# How a minibinder sits on the immunity protein CdiI

Our starting design is an 81-residue helical minibinder that lays a loop and two helices against its target, the ribonuclease toxin immunity protein CdiI from Roseateles chitosanitabidus.

Target sequence: MQIFPNVDSRVDEDWIVKEFFNYISEEDFVGCLSSIVNRDGCVLDEEYCLFPDLSPDGDFVGVKVGTFGNERIYSEAEFLVFLRAACGRYSEKHPEATVVISGLLSSMPWDASPGGLRSSCEF

Starting design: MSLREVFREIVREELEEVKRERLISARDLFRRAEEVHRRLLEIVRERGELSERGERLAEYYAYKFFEAALSGDPEEIEEEQ

Backbone model:
Amino acid sequence: MQIFPNVDSRVDEDWIVKEFFNYISEEDFVGCLSSIVNRDGCVLDEEYCLFPDLSPDGDFVGVKVGTFGNERIYSEAEFLVFLRAACGRYSEKHPEATVVISGLLSSMPWDASPGGLRSSCEF
Amino acid sequence: MSLREVFREIVREELEEVKRERLISARDLFRRAEEVHRRLLEIVRERGELSERGERLAEYYAYKFFEAALSGDPEEIEEEQ
């Protein structure tokens, strides 16, 4: 069973990010996760996760997620909700990956403030 | 060969390489797109076609490389005439 079951693109607003995580969980979840948490983004077949500084048209804020030619921009806070859910569900199905996934999440350099507080917290 | 045909061939070859790897970080893909752009600009210089149009064409095909890598549709680089 997929980690986000019963995704219906006609009614689920978040179908793109769910399909992205479903795909990478079947192909190479840990490899993609490592690249994502280090903010290197991920491209696997027709699936991708981009940050603004890694896109030629990077005038967006947040995380751009794509699946089979469909894309949506999520805030970092929204994306992290789905990322943590995907990690939890993947770990349930693959207990042997739990330590690696926990390590990646704990080392994640994503401490940019939700709501754009980055510039006000220099010290 | 025309500049367009040379650019298409180069982009097609680079796209095939990316697709053989399957998994690539977006940072590495962006870096490859920058290298494609530099390679196309060098061809513009070597042909004595240094013009705003030649430079725009090089940028266009580097961007098409990046887009085709994301969509998985190699026909995107073949569509323009």

All structures and binding effects here are computed, not measured, and may be mistaken.

Binder residues 22 to 27 form backbone hydrogen bonds along a target strand and its flanking loops, from Arg39 to Asp45. Beside them, binder Phe30, Tyr63, Phe66 and Leu70 cover a hydrophobic patch around target Leu50, Leu54 and Pro56.

## 1. Arg22Leu+Leu23Phe+Ala26Pro

Arg22 forms salt bridges with target Glu27 and Asp45, Leu23 touches target Gly31 and Leu44, and Ala26 bonds to the backbone of target Asp40. Is replacing all three good or bad for binding?

Very bad, by prediction, and no reliable pose emerges. Losing the salt bridges could matter, as could proline's lack of a backbone NH.

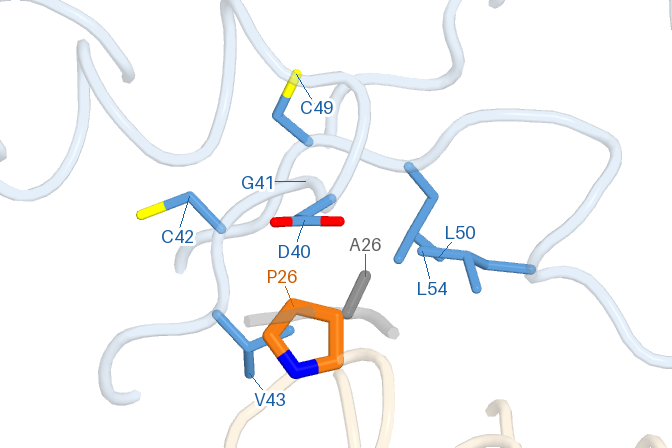
Ala26Pro near target Asp40, Gly41 and Leu54, with the old side chain gray, the new one orange and target residues blue. In every panel, a dashed line is a polar contact in that particular model; a bond that most other predictions lack is treated as absent in the text.

## 2. Ile24His+Ser25Asp

Ile24 pairs its backbone with target Val43, while Ser25 rests against target Asp40. Is this mutant harmful or helpful?

It is predicted to be severely harmful, with no dependable placement on the target. Asp25 may repel target Asp40, though the histidine could share the blame.

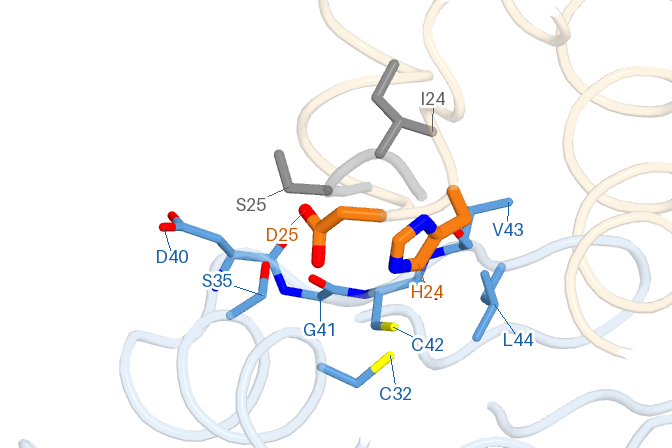
Ile24His+Ser25Asp laid onto the earlier pose, near target Asp40 and Val43.

## 3. Phe66Asn+Gly72Arg

Phe66 covers target Leu50, Ser55 and Pro56, and Gly72 grazes target Glu46. Would you say affinity goes up or down?

Predicted affinity falls steeply. Arg72 reaches target Asp45, but Asn66 only brushes Pro56. A small polar amide probably covers this hydrophobic patch poorly.

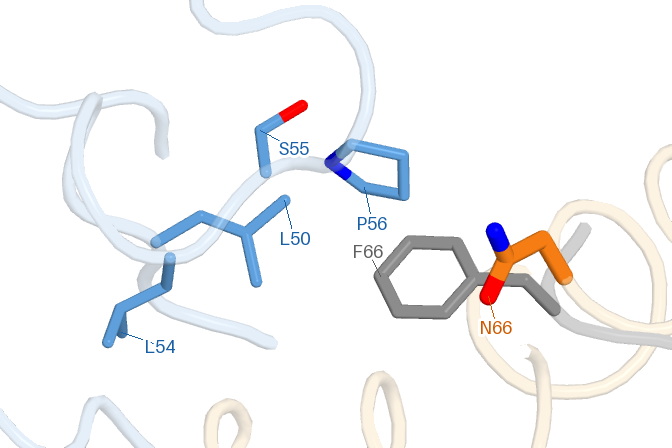
Phe66Asn beside target Leu50, Ser55 and Pro56.

## 4. Phe30Leu+Ala69Gly

Phe30 lies against target Leu54, Ser55 and Pro56, while Ala69 skims target Val43 and Asp45. What is the likely effect?

A predicted gain, making this the best design so far, and both substitutions carry forward. Leu30 keeps the Leu54 contact, and binder Arg27 gains a salt bridge to target Asp53. Smaller side chains may let the helices settle differently, but neither substitution is tested alone.

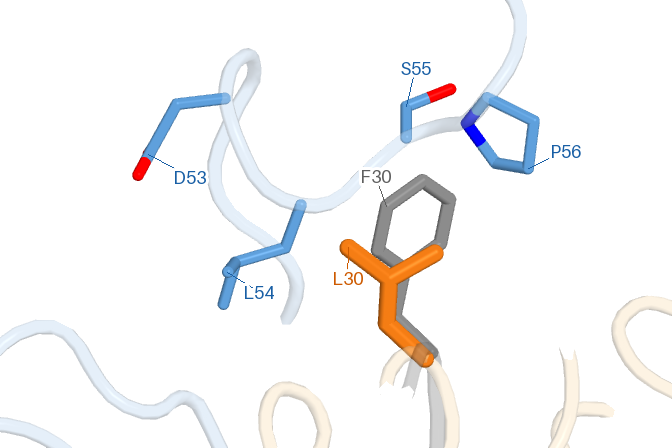
Phe30Leu beside target Asp53, Leu54 and Pro56.

## 5. Glu34Gln+Ser71Thr

Glu34 has no lasting partner, and Ser71 just reaches target Asp45 and Glu46. Would this mutant hold on more firmly?

Yes, in the prediction, and both substitutions join the best design so far. Gln34 hydrogen-bonds to the backbone of target Ser120 and Glu122 and touches Phe123, while Thr71 makes only glancing contacts. A neutral amide may suit the target's acidic tail better than a carboxylate, though threonine could contribute too.

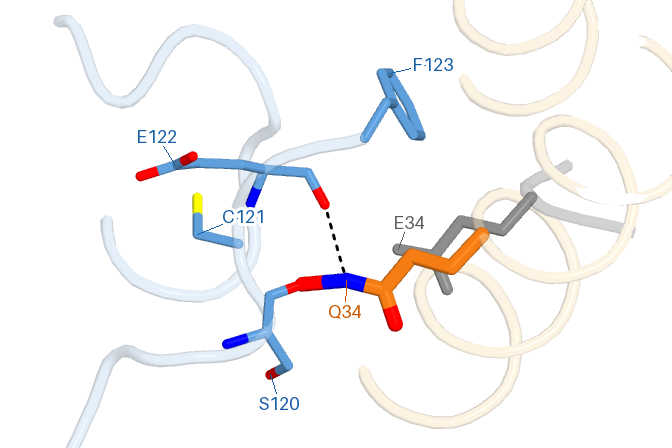
Glu34Gln beside target Ser120, Glu122 and Phe123.

## 6. Ala33Glu+Leu70Phe

Ala33 now touches target Phe123, and Leu70 sits on target Tyr48 and Leu50. Is this change neutral?

No, it is predicted to be highly detrimental. Phe70 adds target Val43, but Glu33 loses Phe123 and binder Phe66 slips off Leu50. Charge beside an aromatic ring, or crowding by the larger Phe70, could be responsible.

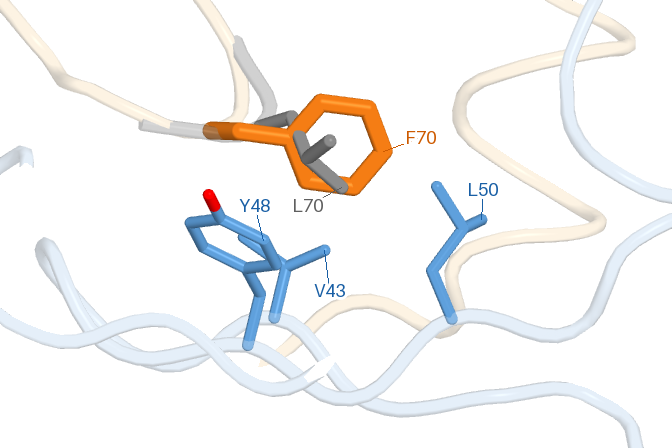
Leu70Phe beside target Val43, Tyr48 and Leu50.

## 7. Leu23Arg+Glu67Gln

Leu23 contacts target Asp28, Cys32 and Leu44, while Glu67 has no stable partner. Good or bad for binding?

Neither, by prediction, so the mutant is set aside. Arg23 forms a salt bridge with target Asp28, but binder Arg22 and Phe66 lose target Leu44 and Leu50, respectively. Gains and losses may cancel.

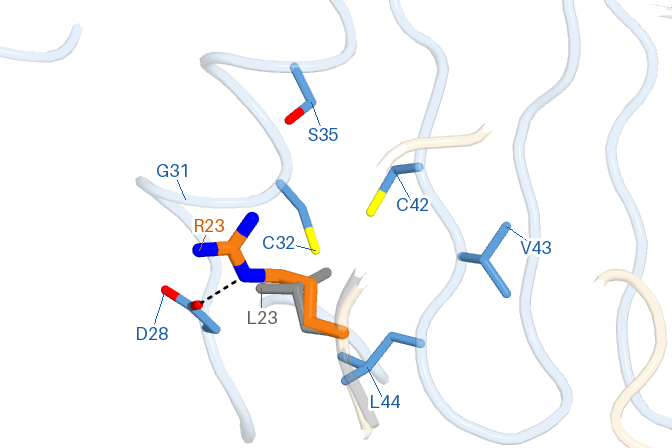
Leu23Arg beside target Asp28, Cys32 and Leu44.

## 8. Leu29Gly+Gln34Leu+Tyr63Arg

Leu29 grazes target Val43, Gln34 bonds to the target's tail, and Tyr63 contacts target Pro56, Asp57 and Phe123. Does replacing them harm or help?

The predicted harm is large. Arg63 pairs with Asp57 but leaves Pro56, Leu34 loses the hydrogen bonds, and binder Phe66 and Leu70 both leave target Leu50. Glycine may also destabilize the second helix.

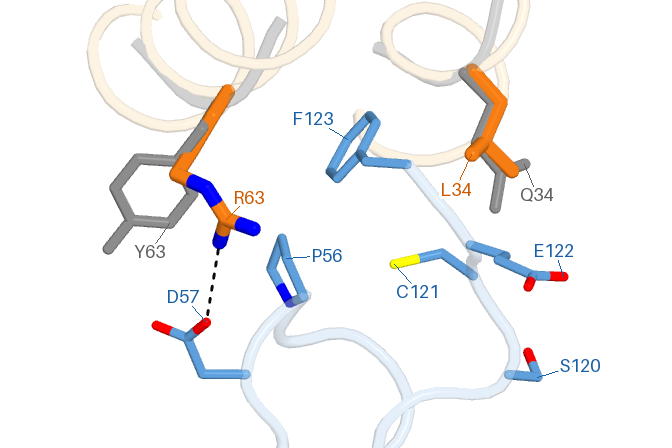
Gln34Leu+Tyr63Arg near target Pro56, Asp57 and Phe123.

## 9. Leu23Gln+Ile24Leu

Leu23 leans on target Asp28, Cys32 and Leu44, and Ile24 bonds to the backbone of target Val43. Which way do you expect affinity to move?

Neither way, the prediction suggests, and neither substitution is kept. Gln23 hydrogen-bonds to Asp28, and Leu24 preserves the backbone pairing, which may explain the tolerance.

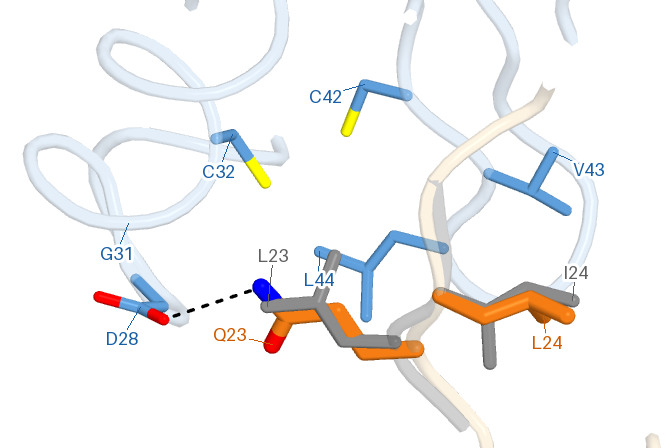
Leu23Gln+Ile24Leu beside target Asp28, Val43 and Leu44.

## 10. Ala62Val+Phe66Ser+Thr71Ile

Along the third helix, Ala62 touches target Phe123, Phe66 covers target Leu50 and Pro56, and Thr71 skims target Asp45, Glu46 and Tyr48. What is the likely effect?

A large predicted loss. Ser66 misses Leu50, Val62 loses Phe123, and binder Tyr63 releases target Asp57. Removing the ring at 66 again looks costly, though it is never the only change.

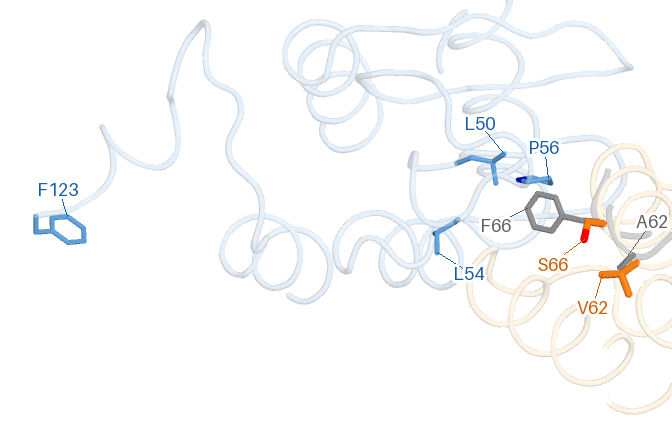
Ala62Val+Phe66Ser near target Leu50, Pro56 and Phe123.

## 11. Ala26Val+Arg27Ile+Phe66Trp

Ala26 nestles against target Gly41, Arg27 forms salt bridges with target Asp40 and Asp53, and Phe66 covers target Leu50 and Pro56. Would this mutant grip more firmly?

No, it is expected to grip less firmly. Val26 and Trp66 add contacts, but Ile27 loses both salt bridges and a hydrogen bond to target Arg39. The extra hydrophobic contact apparently fails to compensate.

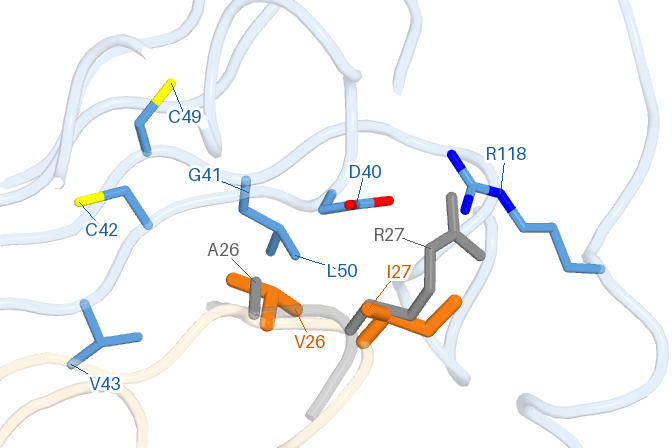
Ala26Val+Arg27Ile near target Asp40, Gly41 and Leu50.

## 12. Ser25Asp+Arg27Ala

Ser25 and Arg27 both touch target Asp40, with the arginine also reaching target Asp53. Is replacing them neutral?

No, the predicted damage is large, and the pose becomes uncertain. Adding a negative charge while removing a positive one probably works against this acidic surface.

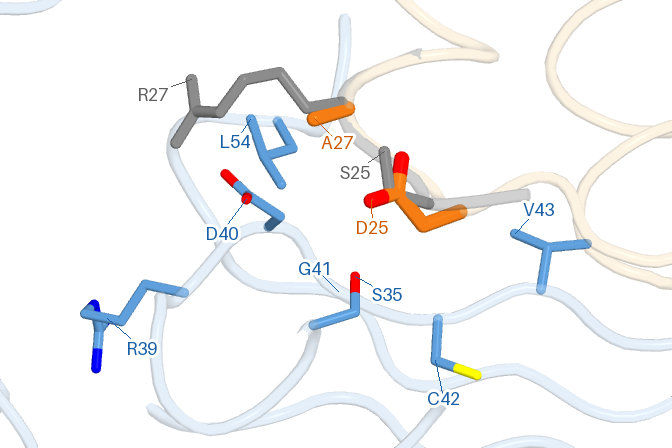
Ser25Asp+Arg27Ala laid onto the earlier pose, near target Arg39, Asp40 and Leu54.

## 13. Ser25Glu+Leu30Phe+Leu70Gln

Ser25 adjoins target Asp40, Leu30 meets target Leu54 and Pro56, and Leu70 covers target Tyr48 and Leu50. Good or bad for binding?

Very bad, by prediction, with no trustworthy pose. An acid at 25 is again a suspect, as is polar Gln70 facing a hydrophobic patch.

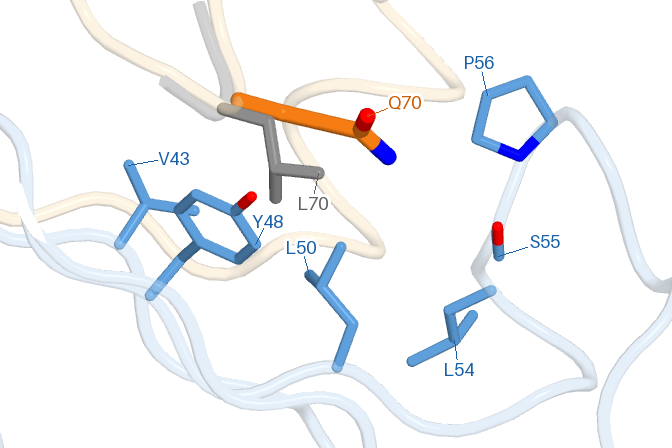
Leu70Gln near target Val43, Tyr48 and Leu50.

## 14. Ala26Ser+Leu30Phe+Leu70Ile

Ala26 sits at target Asp40 and Gly41, while the two leucines cover target Tyr48, Leu50, Leu54 and Pro56. Harmful or helpful?

Harmful, according to the prediction. Each new residue finds additional partners, yet binder Arg27 loses its bonds to target Arg39 and Asp53. Since the Asp53 bridge first appears alongside Leu30, restoring phenylalanine may be what disturbs it.

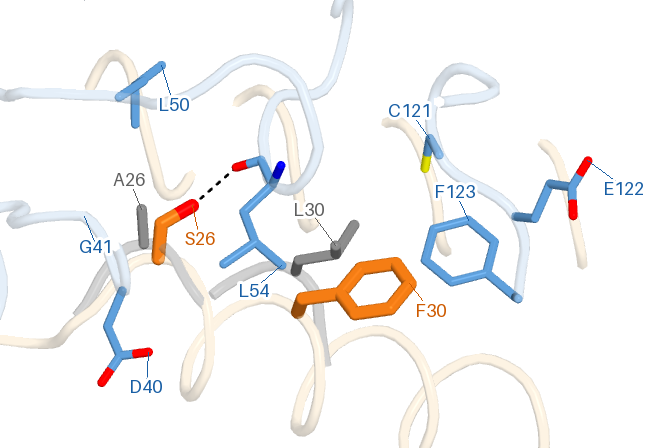
Ala26Ser+Leu30Phe near target Gly41, Leu54 and Phe123.

## 15. Leu23Arg+Asp28Glu+Glu76Leu

Leu23 touches target Asp28, Cys32 and Leu44, while the binder's own Asp28 and Glu76 have no lasting target contacts. Do you think affinity rises or falls?

Predicted affinity rises, and all three substitutions enter the best design so far. Arg23 forms a salt bridge with target Asp28, and binder Thr71 settles against target Tyr48. Yet the same bridge brings no net gain in mutant 7, and Glu28 and Leu76 find no steady partners, so contacts do not fully explain this result.

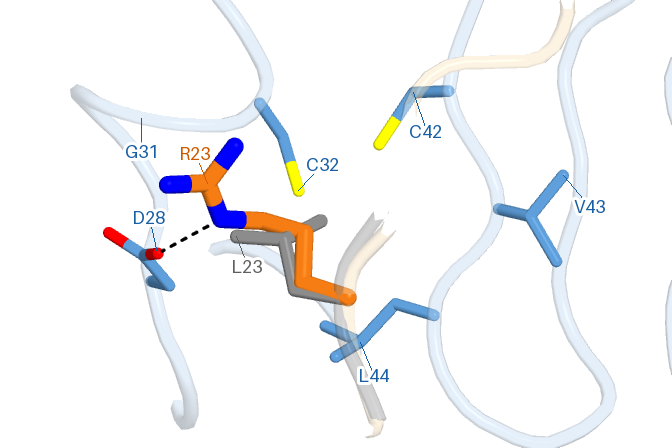
Leu23Arg beside target Asp28, Gly31, Cys32 and Leu44.

## 16. Glu55Lys+Glu59Arg

Neither glutamate, both in the binder's third helix, steadily engages the target. Would reversing their charges tighten the hold?

No, the predicted hold is about the same, and neither substitution is kept. Arg59 reaches target Phe123, but neither new charge finds an acidic target partner, which may be why little changes.

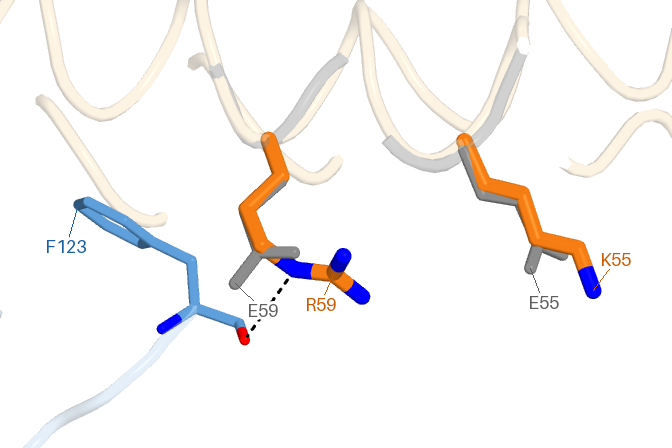
Glu55Lys+Glu59Arg shown with target Phe123.

## What does this target want from a binder?

The overall best is mutant 15, predicted to bind far better than the start. It carries Leu23Arg+Asp28Glu+Phe30Leu+Glu34Gln+Ala69Gly+Ser71Thr+Glu76Leu.

Final design: MSLREVFREIVREELEEVKRERRISARELLRRAQEVHRRLLEIVRERGELSERGERLAEYYAYKFFEAGLTGDPELIEEEQ

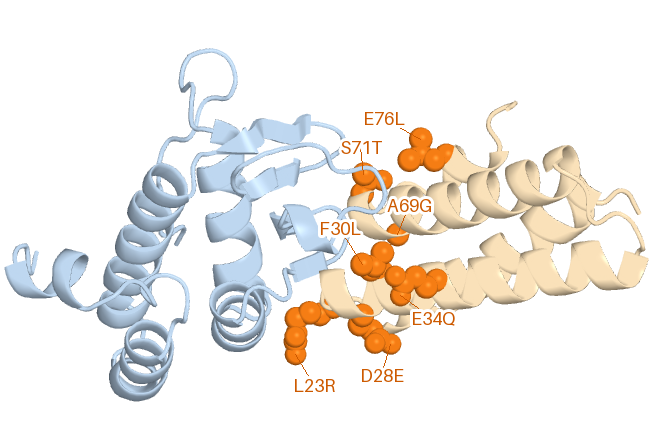
The final complex, with the target pale blue, the binder pale orange and side chains that differ from the start as orange spheres.

The predictions favor a binder whose residues 22 to 27 pair with the target's backbone, with arginines facing its acids: Arg22 for target Glu27 and Asp45, and Arg27 for target Asp40 and Asp53. Position 23 accepts leucine, glutamine or arginine, and 24 accepts isoleucine or leucine. The best design keeps small, uncharged Ser25 and Ala26.

Over the target's hydrophobic patch, they favor binder Leu30 and Leu70 with aromatic Tyr63 and Phe66. Gln34 may help, but its bonds to the target's tail are not among the final contacts.

They disfavor mutants with an acid at 25, proline at 26, no arginine at 22 or 27, or polar residues at 66 or 70, although each of these comes with other substitutions. Extra contacts alone do not ensure a predicted gain, particularly when Arg27 loses its partners.